Tuning a minibinder against FtsQ/DivIB

The target is the cell division protein FtsQ/DivIB from Ligilactobacillus salivarius.

Target sequence: MILSDIFKERNYYKLTSNGRELNVGQKATNGNYPFILDFKKKTLLHEAAQQVGEMPKKVRFGISEIHSNPTKVNPKRVKLVMNDGNEVIGSIDTLAAKMSYYPSMAKALGKKGVIDLEVGAYAYPYNNK

Starting binder, 63 residues: MEINAPFMILFSAPGGAVYAVPVEKEEDFEKVLERNKERIEEFKKRVKEKYGKDVEVRKVLLQ

Structure prediction before any mutation:
């Protein structure tokens, strides 16, 4: 099962649920799967892909990109670029479960902004205007 | 926060910030409000200060 698209070394890849990477060439073929970016460790990349596969289909298909975004205290931190223009901050180990909150929180936010699910569940618009 | 909780309490201001708290059972809403009252009041204060808006409270079933 295809879980995500990967761009590296000027090529696009499909990542399967069993951890295989299938080269699809230099042209993006992303239809319904997020791109996984900026991962340095293959184990974290595969863990993130597994979390994507466990998300509700409706939520999963709303993700454009997943970026590894580690900090000193959270090496599993990620940032998601959503198709609706929101950004998600999360942690790989809880991503699938916490993304179930996303539809309600995004609707309640009402503007493009950040949905922060890394520790708690907060959202705020990109600006105060 | 309970990752598998089927309910949440949603605190939001239209065009402003959102805060969500998980709830395991529908009968637990009041207990969850009491347990989180300090954080809820801090959130309401910050939203009023930053956005000039009042917070609305909703009980939501997650899907």
């Amino acid at each position: 099962m295809i879980l995500s698209d990967i761009f590296k070394e000027r090529n696009y890849y499909k990542l399967t649920s069993n951890g295989r990477e299938l080269n699809v060439g230099q042209k993006a073929t992303n239809g319904n799967y997020p791109f996984i970016l900026d991962f340095k460790k293959k184990t974290l990349l595969h863990e993130a892909a597994q979390q994507v596969g466990e998300m509700p289909k409706k939520v999963r298909f709303g993700i454009s990109e997943i970026h590894s975004n580690p900090t000193k205290v959270n090496p599993k931190r990620v940032k998601l670029v959503m198709n609706d223009g929101n950004e998600v901050i999360g942690s790989i180990d809880t991503l699938a479960a916490k993304m179930s909150y996303y539809p309600s929180m995004a609707k309640a936010l009402g503007k493009k902004g950040v949905i922060d699910l890394e520790v708690g569940a907060y959202a705020y618009p990109y600006n105060n205007k | 926060m309970e990752i598998n909780a089927p309910f949440m309490i949603l605190f939001s201001a239209p065009g402003g910030a959102v805060y969500a708290v998980p709830v395991e059972k529908e009968e637990d809403f009041e207990k969850v409000l009491e347990r989180n009252k300090e954080r809820i009041e801090e959130f309401k204060k910050r939203v009023k200060e930053k956005y000039g808006k009042d917070v609305e409270v909703r009980k939501v079933l997650l899907q």

The target's site includes a helical stretch from Ala97 to Leu109 and a strand from Ala121 to Pro125, which pairs with the binder's second strand. All mutations are in the binder, and every residue numbered above 63 belongs to the target. Each step mutates the baseline, the best design so far. All structures and binding outcomes here are computational estimates, and none has been measured.

1. Is predicted binding worse or better with G16N and L62M? Result: Worse. In the baseline, Gly16 of the binder's second strand grazes the target's Leu109 and Pro125, while loop residue Leu62 rests on Tyr101. The variant cannot be placed reliably, and either mutation could be responsible. Both are dropped.

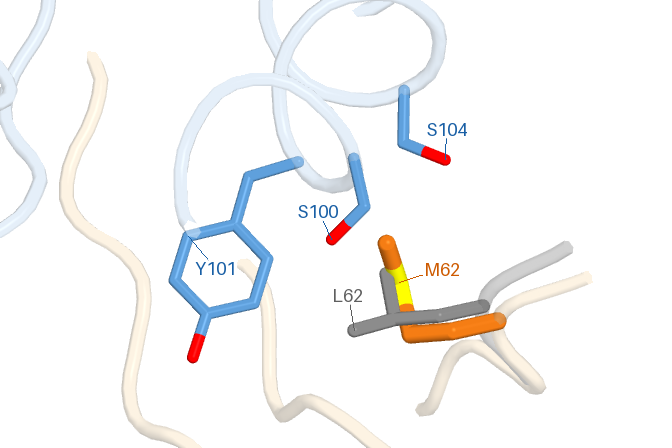
L62M, overlaid on the earlier design's pose, near Ser100, Tyr101 and Ser104; close-ups show old side chains in gray, new ones in orange and target residues in blue. In every panel, a dashed line is a polar contact in that particular model; a bond that most other predictions lack is treated as absent in the text.

2. Is the variant with E2D and A20G expected to bind worse? Result: No, better, and it becomes the baseline. Loop residue 2 loses its backbone hydrogen bond to the target's Tyr101. Strand residue 20 stops packing on Met105 but keeps its backbone pairing with Ala121. Glycine might let the strands sit closer, though the contacts do not explain the gain and neither mutation is isolated.

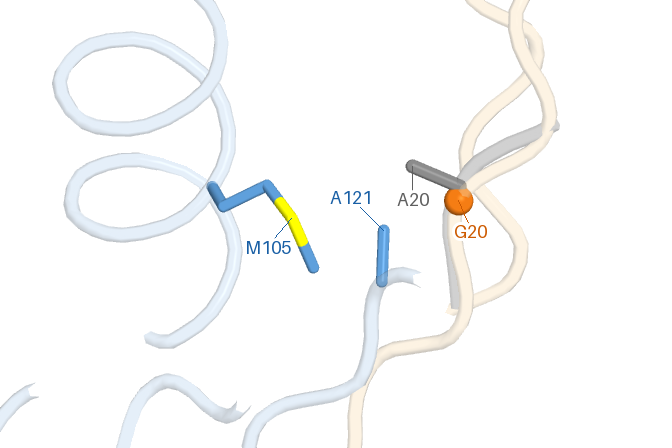
A20G with the target's Met105 and Ala121.

3. Does M8L tend to improve or spoil modelled binding? Result: It tends to improve it, and is kept. On the binder's first strand, Met8 lies against the target's Tyr101 and Met105, whereas Leu8 retains only Tyr101. Leucine may offer a hydrophobic surface with less flexibility to lose on binding.

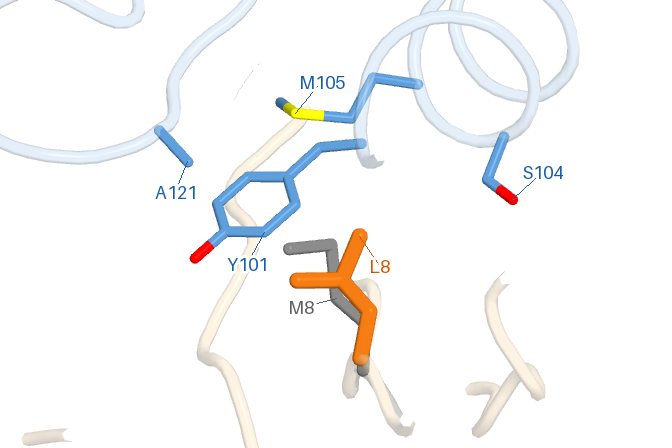
M8L with the target's Tyr101, Ser104, Met105 and Ala121.

4. True or false: the G16A variant is predicted to bind less tightly than the baseline. Result: False; it is predicted to bind more tightly, and is carried forward. Ala16 adds light contact with the target's Ala123 and Tyr124, and neighboring Gly15 gains a backbone hydrogen bond with Leu109. The binder's Tyr51 trades packing on Pro125 for a hydrogen bond to Asn128. The added methyl group may steady this end of the strand.

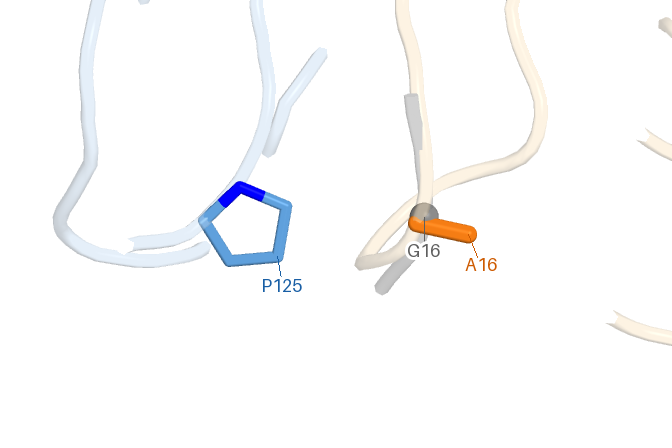
G16A beside the target's Pro125.

5. What consequence do I3L, Y19L and E56K have for predicted binding? Result: Essentially none, so the baseline stays. Loop residue Ile3 only brushes the target's Ala97 and Tyr101, while Leu3 packs against Thr94, Ala97 and Lys98. Strand residue 19 loses its packing on Tyr122, and Gly15 its bond to Leu109. Position 56, on the third strand, makes no lasting contact either way. Gains and losses may cancel.

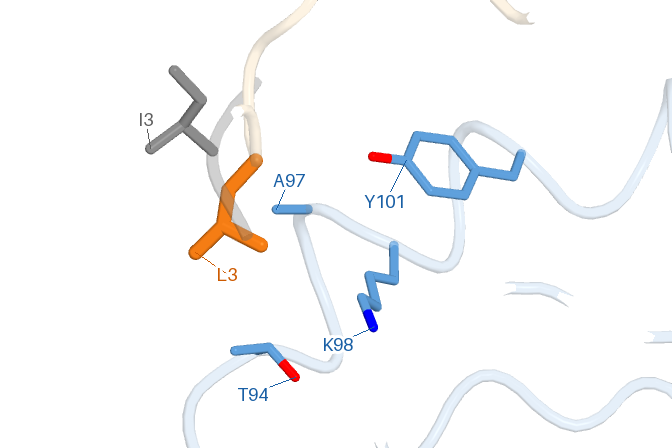
I3L with the target's Thr94, Ala97, Lys98 and Tyr101.

6. Is computed binding worse or better with I3W? Result: Far worse, and it is discarded. Trp3 reaches the target's Lys98, Tyr101, Gly120 and Ala121 and forms a backbone hydrogen bond to Tyr101, far more contact than Ile3 makes. However, Gly15 loses its bond to Leu109. The bulky ring may shift the binder's seating, so extra contact need not mean a better fit.

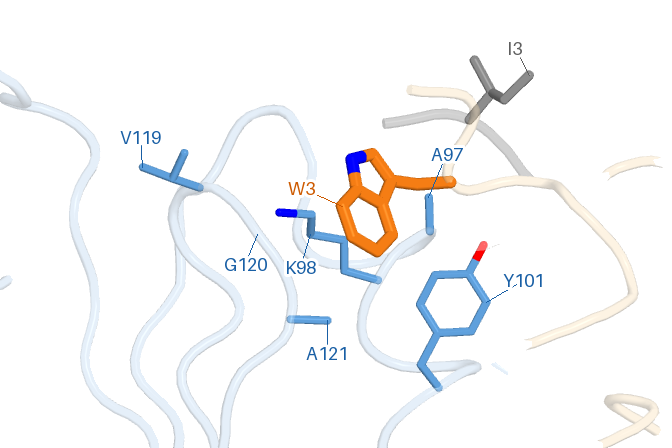
I3W with the target's Ala97, Lys98, Tyr101, Val119, Gly120 and Ala121.

7. Is the Y19L variant expected to bind worse? Result: No, about equally, and the baseline holds. Tyr19 packs against the target's Tyr122, whereas Leu19 just skims Met105 and Ala121. The binder's Ala17 picks up Tyr124 as Gly15 lets go of Leu109. An aromatic ring seems dispensable at position 19.

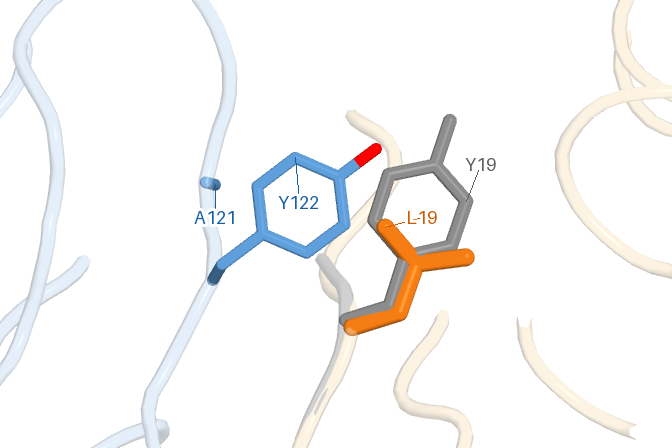
Y19L with the target's Ala121 and Tyr122.

8. Do Y19L and G20N together tend to improve or spoil modelled binding? Result: They spoil it badly and are dropped. The baseline holds the target's Tyr122 through Tyr19 and pairs with Ala121 through Gly20, but the variant has no dependable binding arrangement. Since Y19L alone is neutral, suspicion falls on Asn20, probably too large and polar for a spot facing Met105.

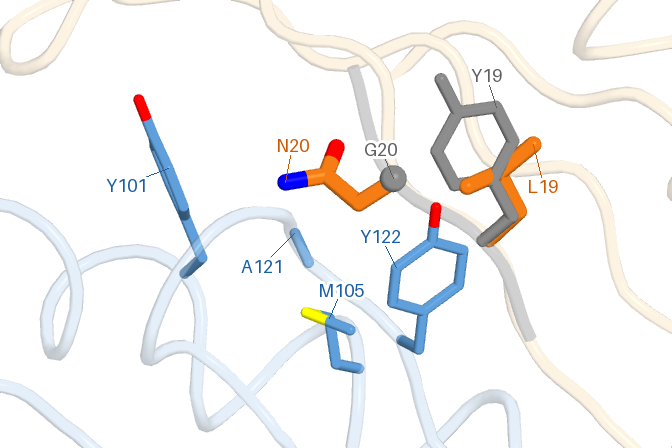
G20N and Y19L with the target's Tyr101, Met105, Ala121 and Tyr122.

9. True or false: the variant with L8E and R58K is predicted to bind less tightly than the baseline. Result: True, much less tightly, so neither is kept. Leu8 normally lies on the target's Tyr101, and third-strand Arg58 grazes Ala108. How the variant docks is uncertain. Burying a charge at hydrophobic position 8 is the likelier cause, although the mutations are not separated.

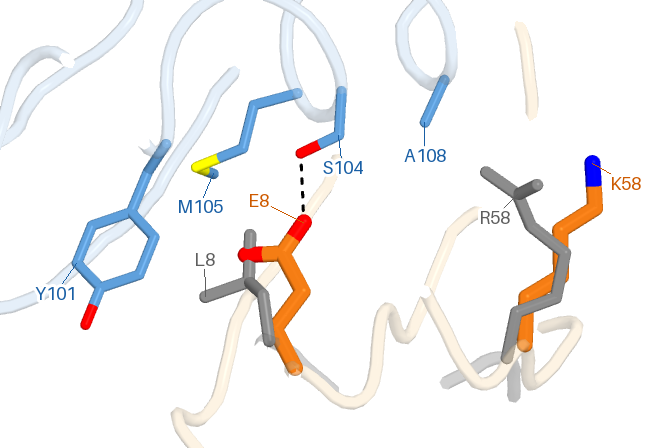
L8E and R58K with the target's Tyr101, Ser104, Met105 and Ala108.

10. What consequence do L8F, L10A and L62V have for predicted binding? Result: It becomes much weaker, and the baseline stands. The three leucines cover the target's helix, with Leu8 and Leu62 on Tyr101 and first-strand Leu10 on Ser104. No convincing complex emerges. Enlarging one side chain while shrinking two may ruin the fit, but no single mutation can be blamed.

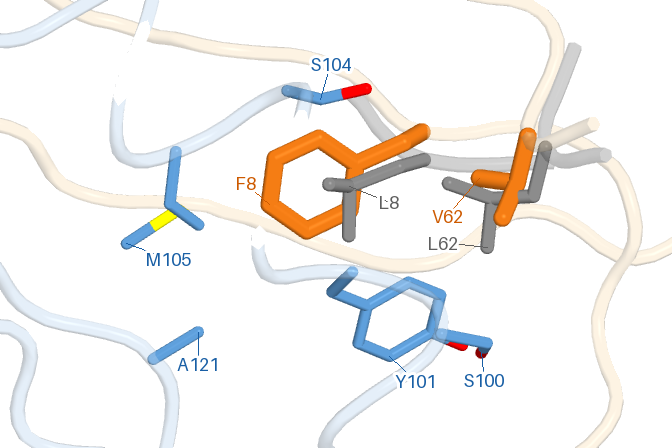
L8F and L62V with the target's Ser100, Tyr101, Ser104, Met105 and Ala121.

11. Is computed binding worse or better with M1E, P6K and Y19L? Result: Better, and all three enter the baseline. Met1 has no stable contact, whereas Glu1 forms a salt bridge with the target's Lys98 and a hydrogen bond to the Gly120 backbone. First-strand position 6 stays clear of the target, and Leu19 here keeps the packing on Tyr122. The binder's Asp2, Leu8 and Val60 also gain contacts with Tyr101, Met105 and Ser104 respectively. The credit cannot be assigned to one mutation.

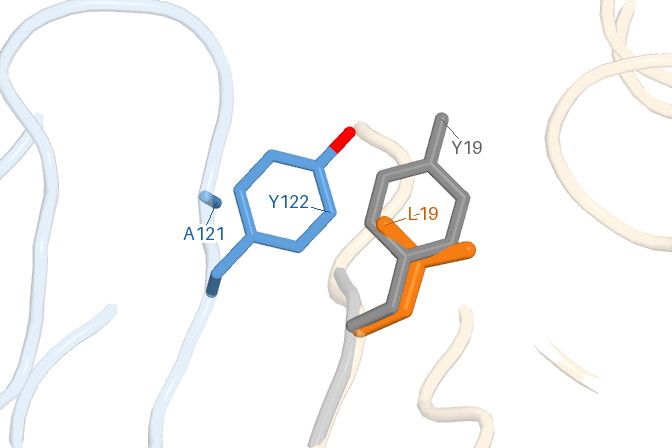
Y19L beside the target's Ala121 and Tyr122.

12. Is the A17Y variant expected to bind worse? Result: No, about equally, so Ala17 stays. On the second strand, alanine lightly touches the target's Leu109 and Ala123, while tyrosine packs against Tyr124. There is apparently room for a ring, but the new contact brings no net benefit.

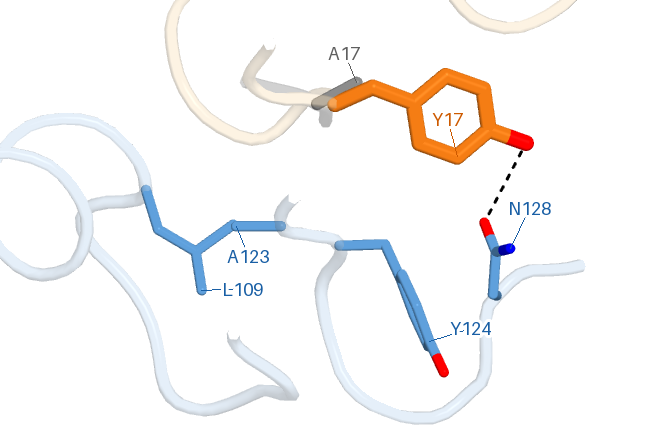
A17Y with the target's Leu109, Ala123, Tyr124 and Asn128.

13. Does E1I tend to improve or spoil modelled binding? Result: It seems to do neither, and is not adopted. Ile1 gives up the links to the target's Lys98 and Gly120 and merely brushes Thr94. A salt bridge at a chain end may be worth little because water competes for both charges.

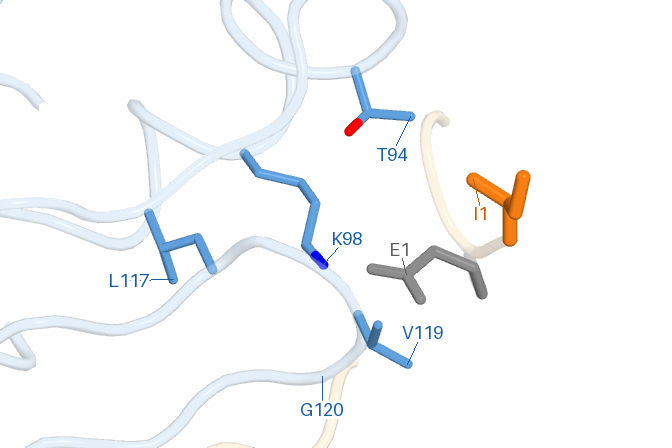
E1I with the target's Thr94, Lys98, Leu117, Val119 and Gly120.

14. True or false: the D2P variant is predicted to bind less tightly than the baseline. Result: False; predicted binding is roughly equal, and Asp2 remains. Pro2 loses the backbone hydrogen bond to the target's Tyr101, and Ile3 slips off Thr94 and Ala97. The binder's Pro22 gains packing on Tyr101, which may compensate.

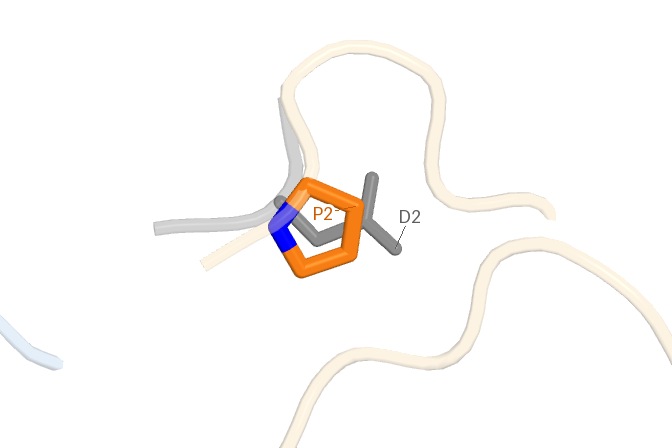
D2P, with no target residue close enough to be drawn.

15. What consequence does E1M have for predicted binding? Result: Hardly any, and Glu1 is retained. Restoring methionine removes the bonds to the target's Lys98 and Gly120. The binder's Phe43 replaces Leu19 against Tyr122, and Pro22 meets Tyr101. This reversal suggests that the salt bridge does not account for the gain in step 11.

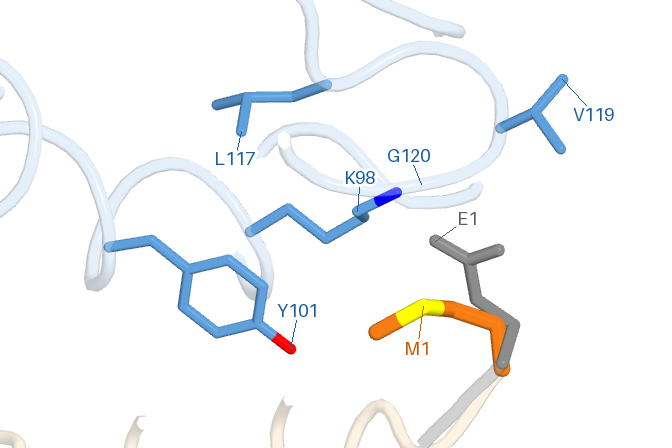
E1M with the target's Lys98, Tyr101, Leu117, Val119 and Gly120.

16. Is computed binding worse or better with L10W and L62W? Result: Far worse, and both are dropped. The leucines sit against the target's Ser104 and Tyr101 respectively, and the variant finds no reliable position. One or both large rings probably crowd the helix.

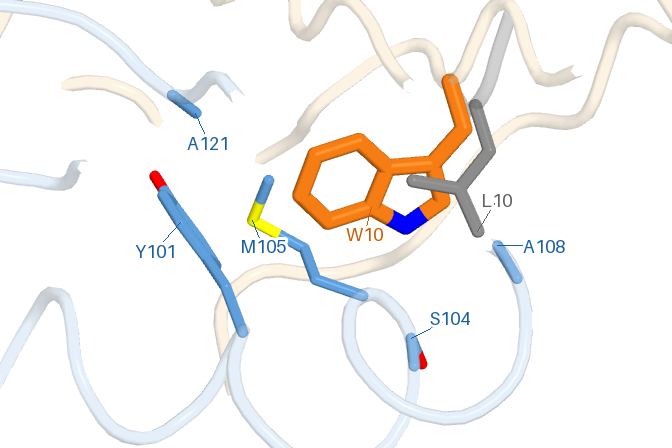
L10W with the target's Tyr101, Ser104, Met105, Ala108 and Ala121.

17. Is the E1Q variant expected to bind worse? Result: No, about equally, leaving the baseline unchanged. Uncharged Gln1 leaves the target's Lys98 and Gly120 and settles against Thr94. Charged, polar and hydrophobic residues all seem acceptable at this terminus.

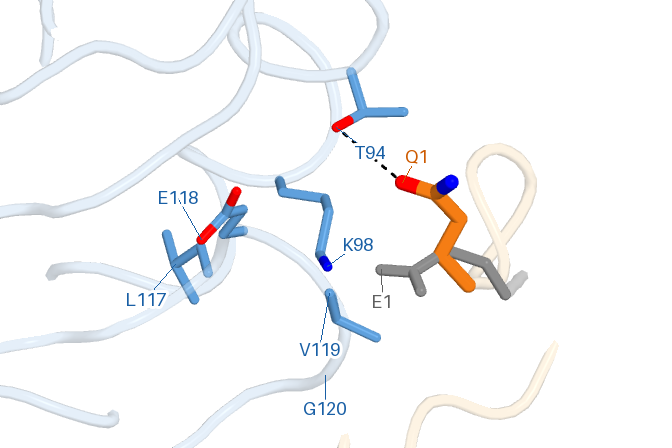
E1Q with the target's Thr94, Lys98, Leu117, Glu118, Val119 and Gly120.

18. Do I3L and R39K tend to improve or spoil modelled binding? Result: They tend to improve it, and both are kept. Leu3 preserves the packing on the target's Thr94 and Ala97 and adds Lys98. Position 39, in the binder's helix, only grazes Tyr122 before and after. Pro22 and Phe43 gain packing on Tyr101 and Tyr122 respectively, while Val60 leaves Ser104. Leucine's shape may suit this patch, but I3L is not isolated, and its combination in step 5 is neutral.

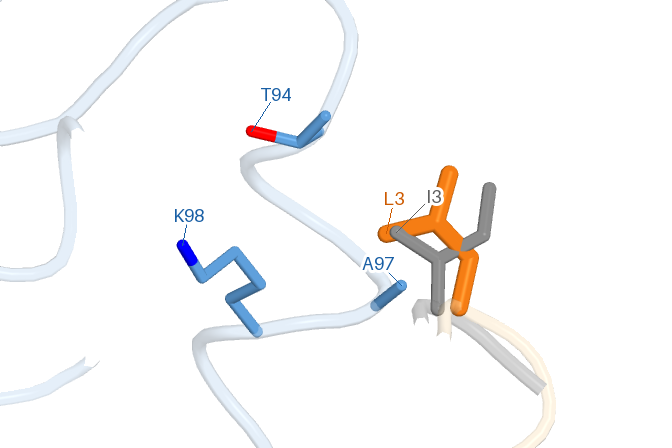
I3L beside the target's Thr94, Ala97 and Lys98.

19. True or false: the A17I variant is predicted to bind less tightly than the baseline. Result: True, much less tightly, so it is discarded. Ala17 makes slight contact with the target's Leu109 and Ala123, and with isoleucine no trustworthy complex appears. Because the larger tyrosine is tolerated, size alone is an unlikely explanation. Branching next to the backbone may disturb the strand pairing.

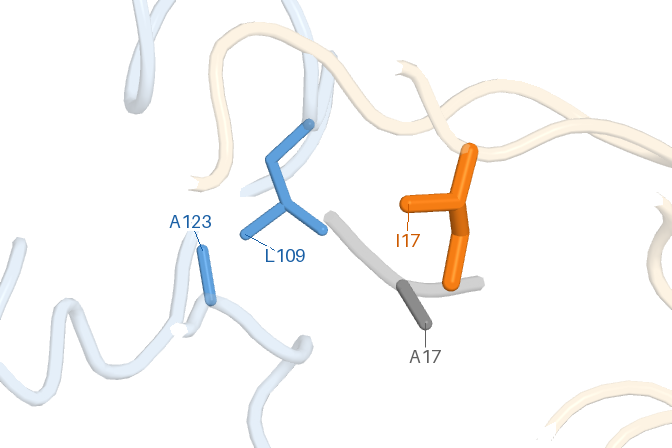
A17I, overlaid on the earlier design's pose, near the target's Leu109 and Ala123.

The best design overall comes from step 18 and carries M1E, E2D, I3L, P6K, M8L, G16A, Y19L, A20G and R39K. It has a confidently modelled interface and is predicted to bind far better than the starting design.

Final sequence: EDLNAKFLILFSAPGAAVLGVPVEKEEDFEKVLERNKEKIEEFKKRVKEKYGKDVEVRKVLLQ

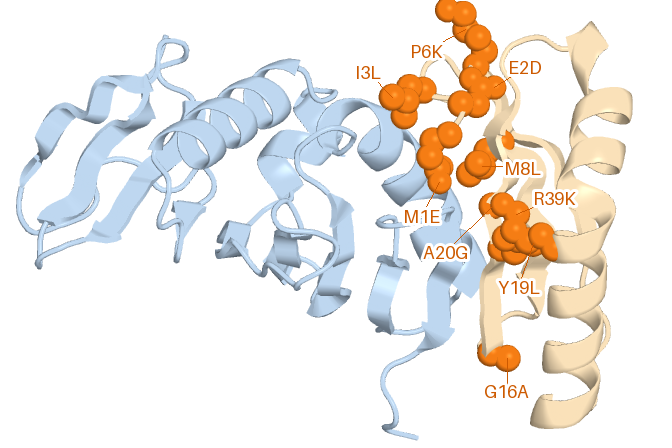
The whole final complex, with the target in pale blue, the binder in pale orange and side chains that differ from the start as orange spheres.

For this target, the predictions favor a binder that pairs with its strand and covers its helix with medium-sized hydrophobic side chains. The binder's Val18 and Gly20 make backbone hydrogen bonds with the target's Ala123 and Ala121, and Gly15 makes one with Leu109. Val18, never mutated here, also packs against Met105, Ala108 and Leu109. Small residues are favored nearby, with alanine at 16 and glycine at 20.

Along the target's helix, the favored design has leucines at binder positions 3, 8, 10 and 62. Leu3 covers Thr94, Ala97 and Lys98, Leu10 meets Ser104, and Leu8 and Leu62 join Pro22 on Tyr101. The target's Tyr122 is met by Phe43 and by position 19, where either leucine or tyrosine serves. Position 1 is permissive, and position 2 accepts proline as well as aspartate.

The predictions argue against tryptophan at 3, isoleucine at 17 and asparagine at 20. With less certainty, since these mutations come only in combinations, they also disfavor a charge at 8, asparagine at 16 and resizing the leucines at 8, 10 and 62.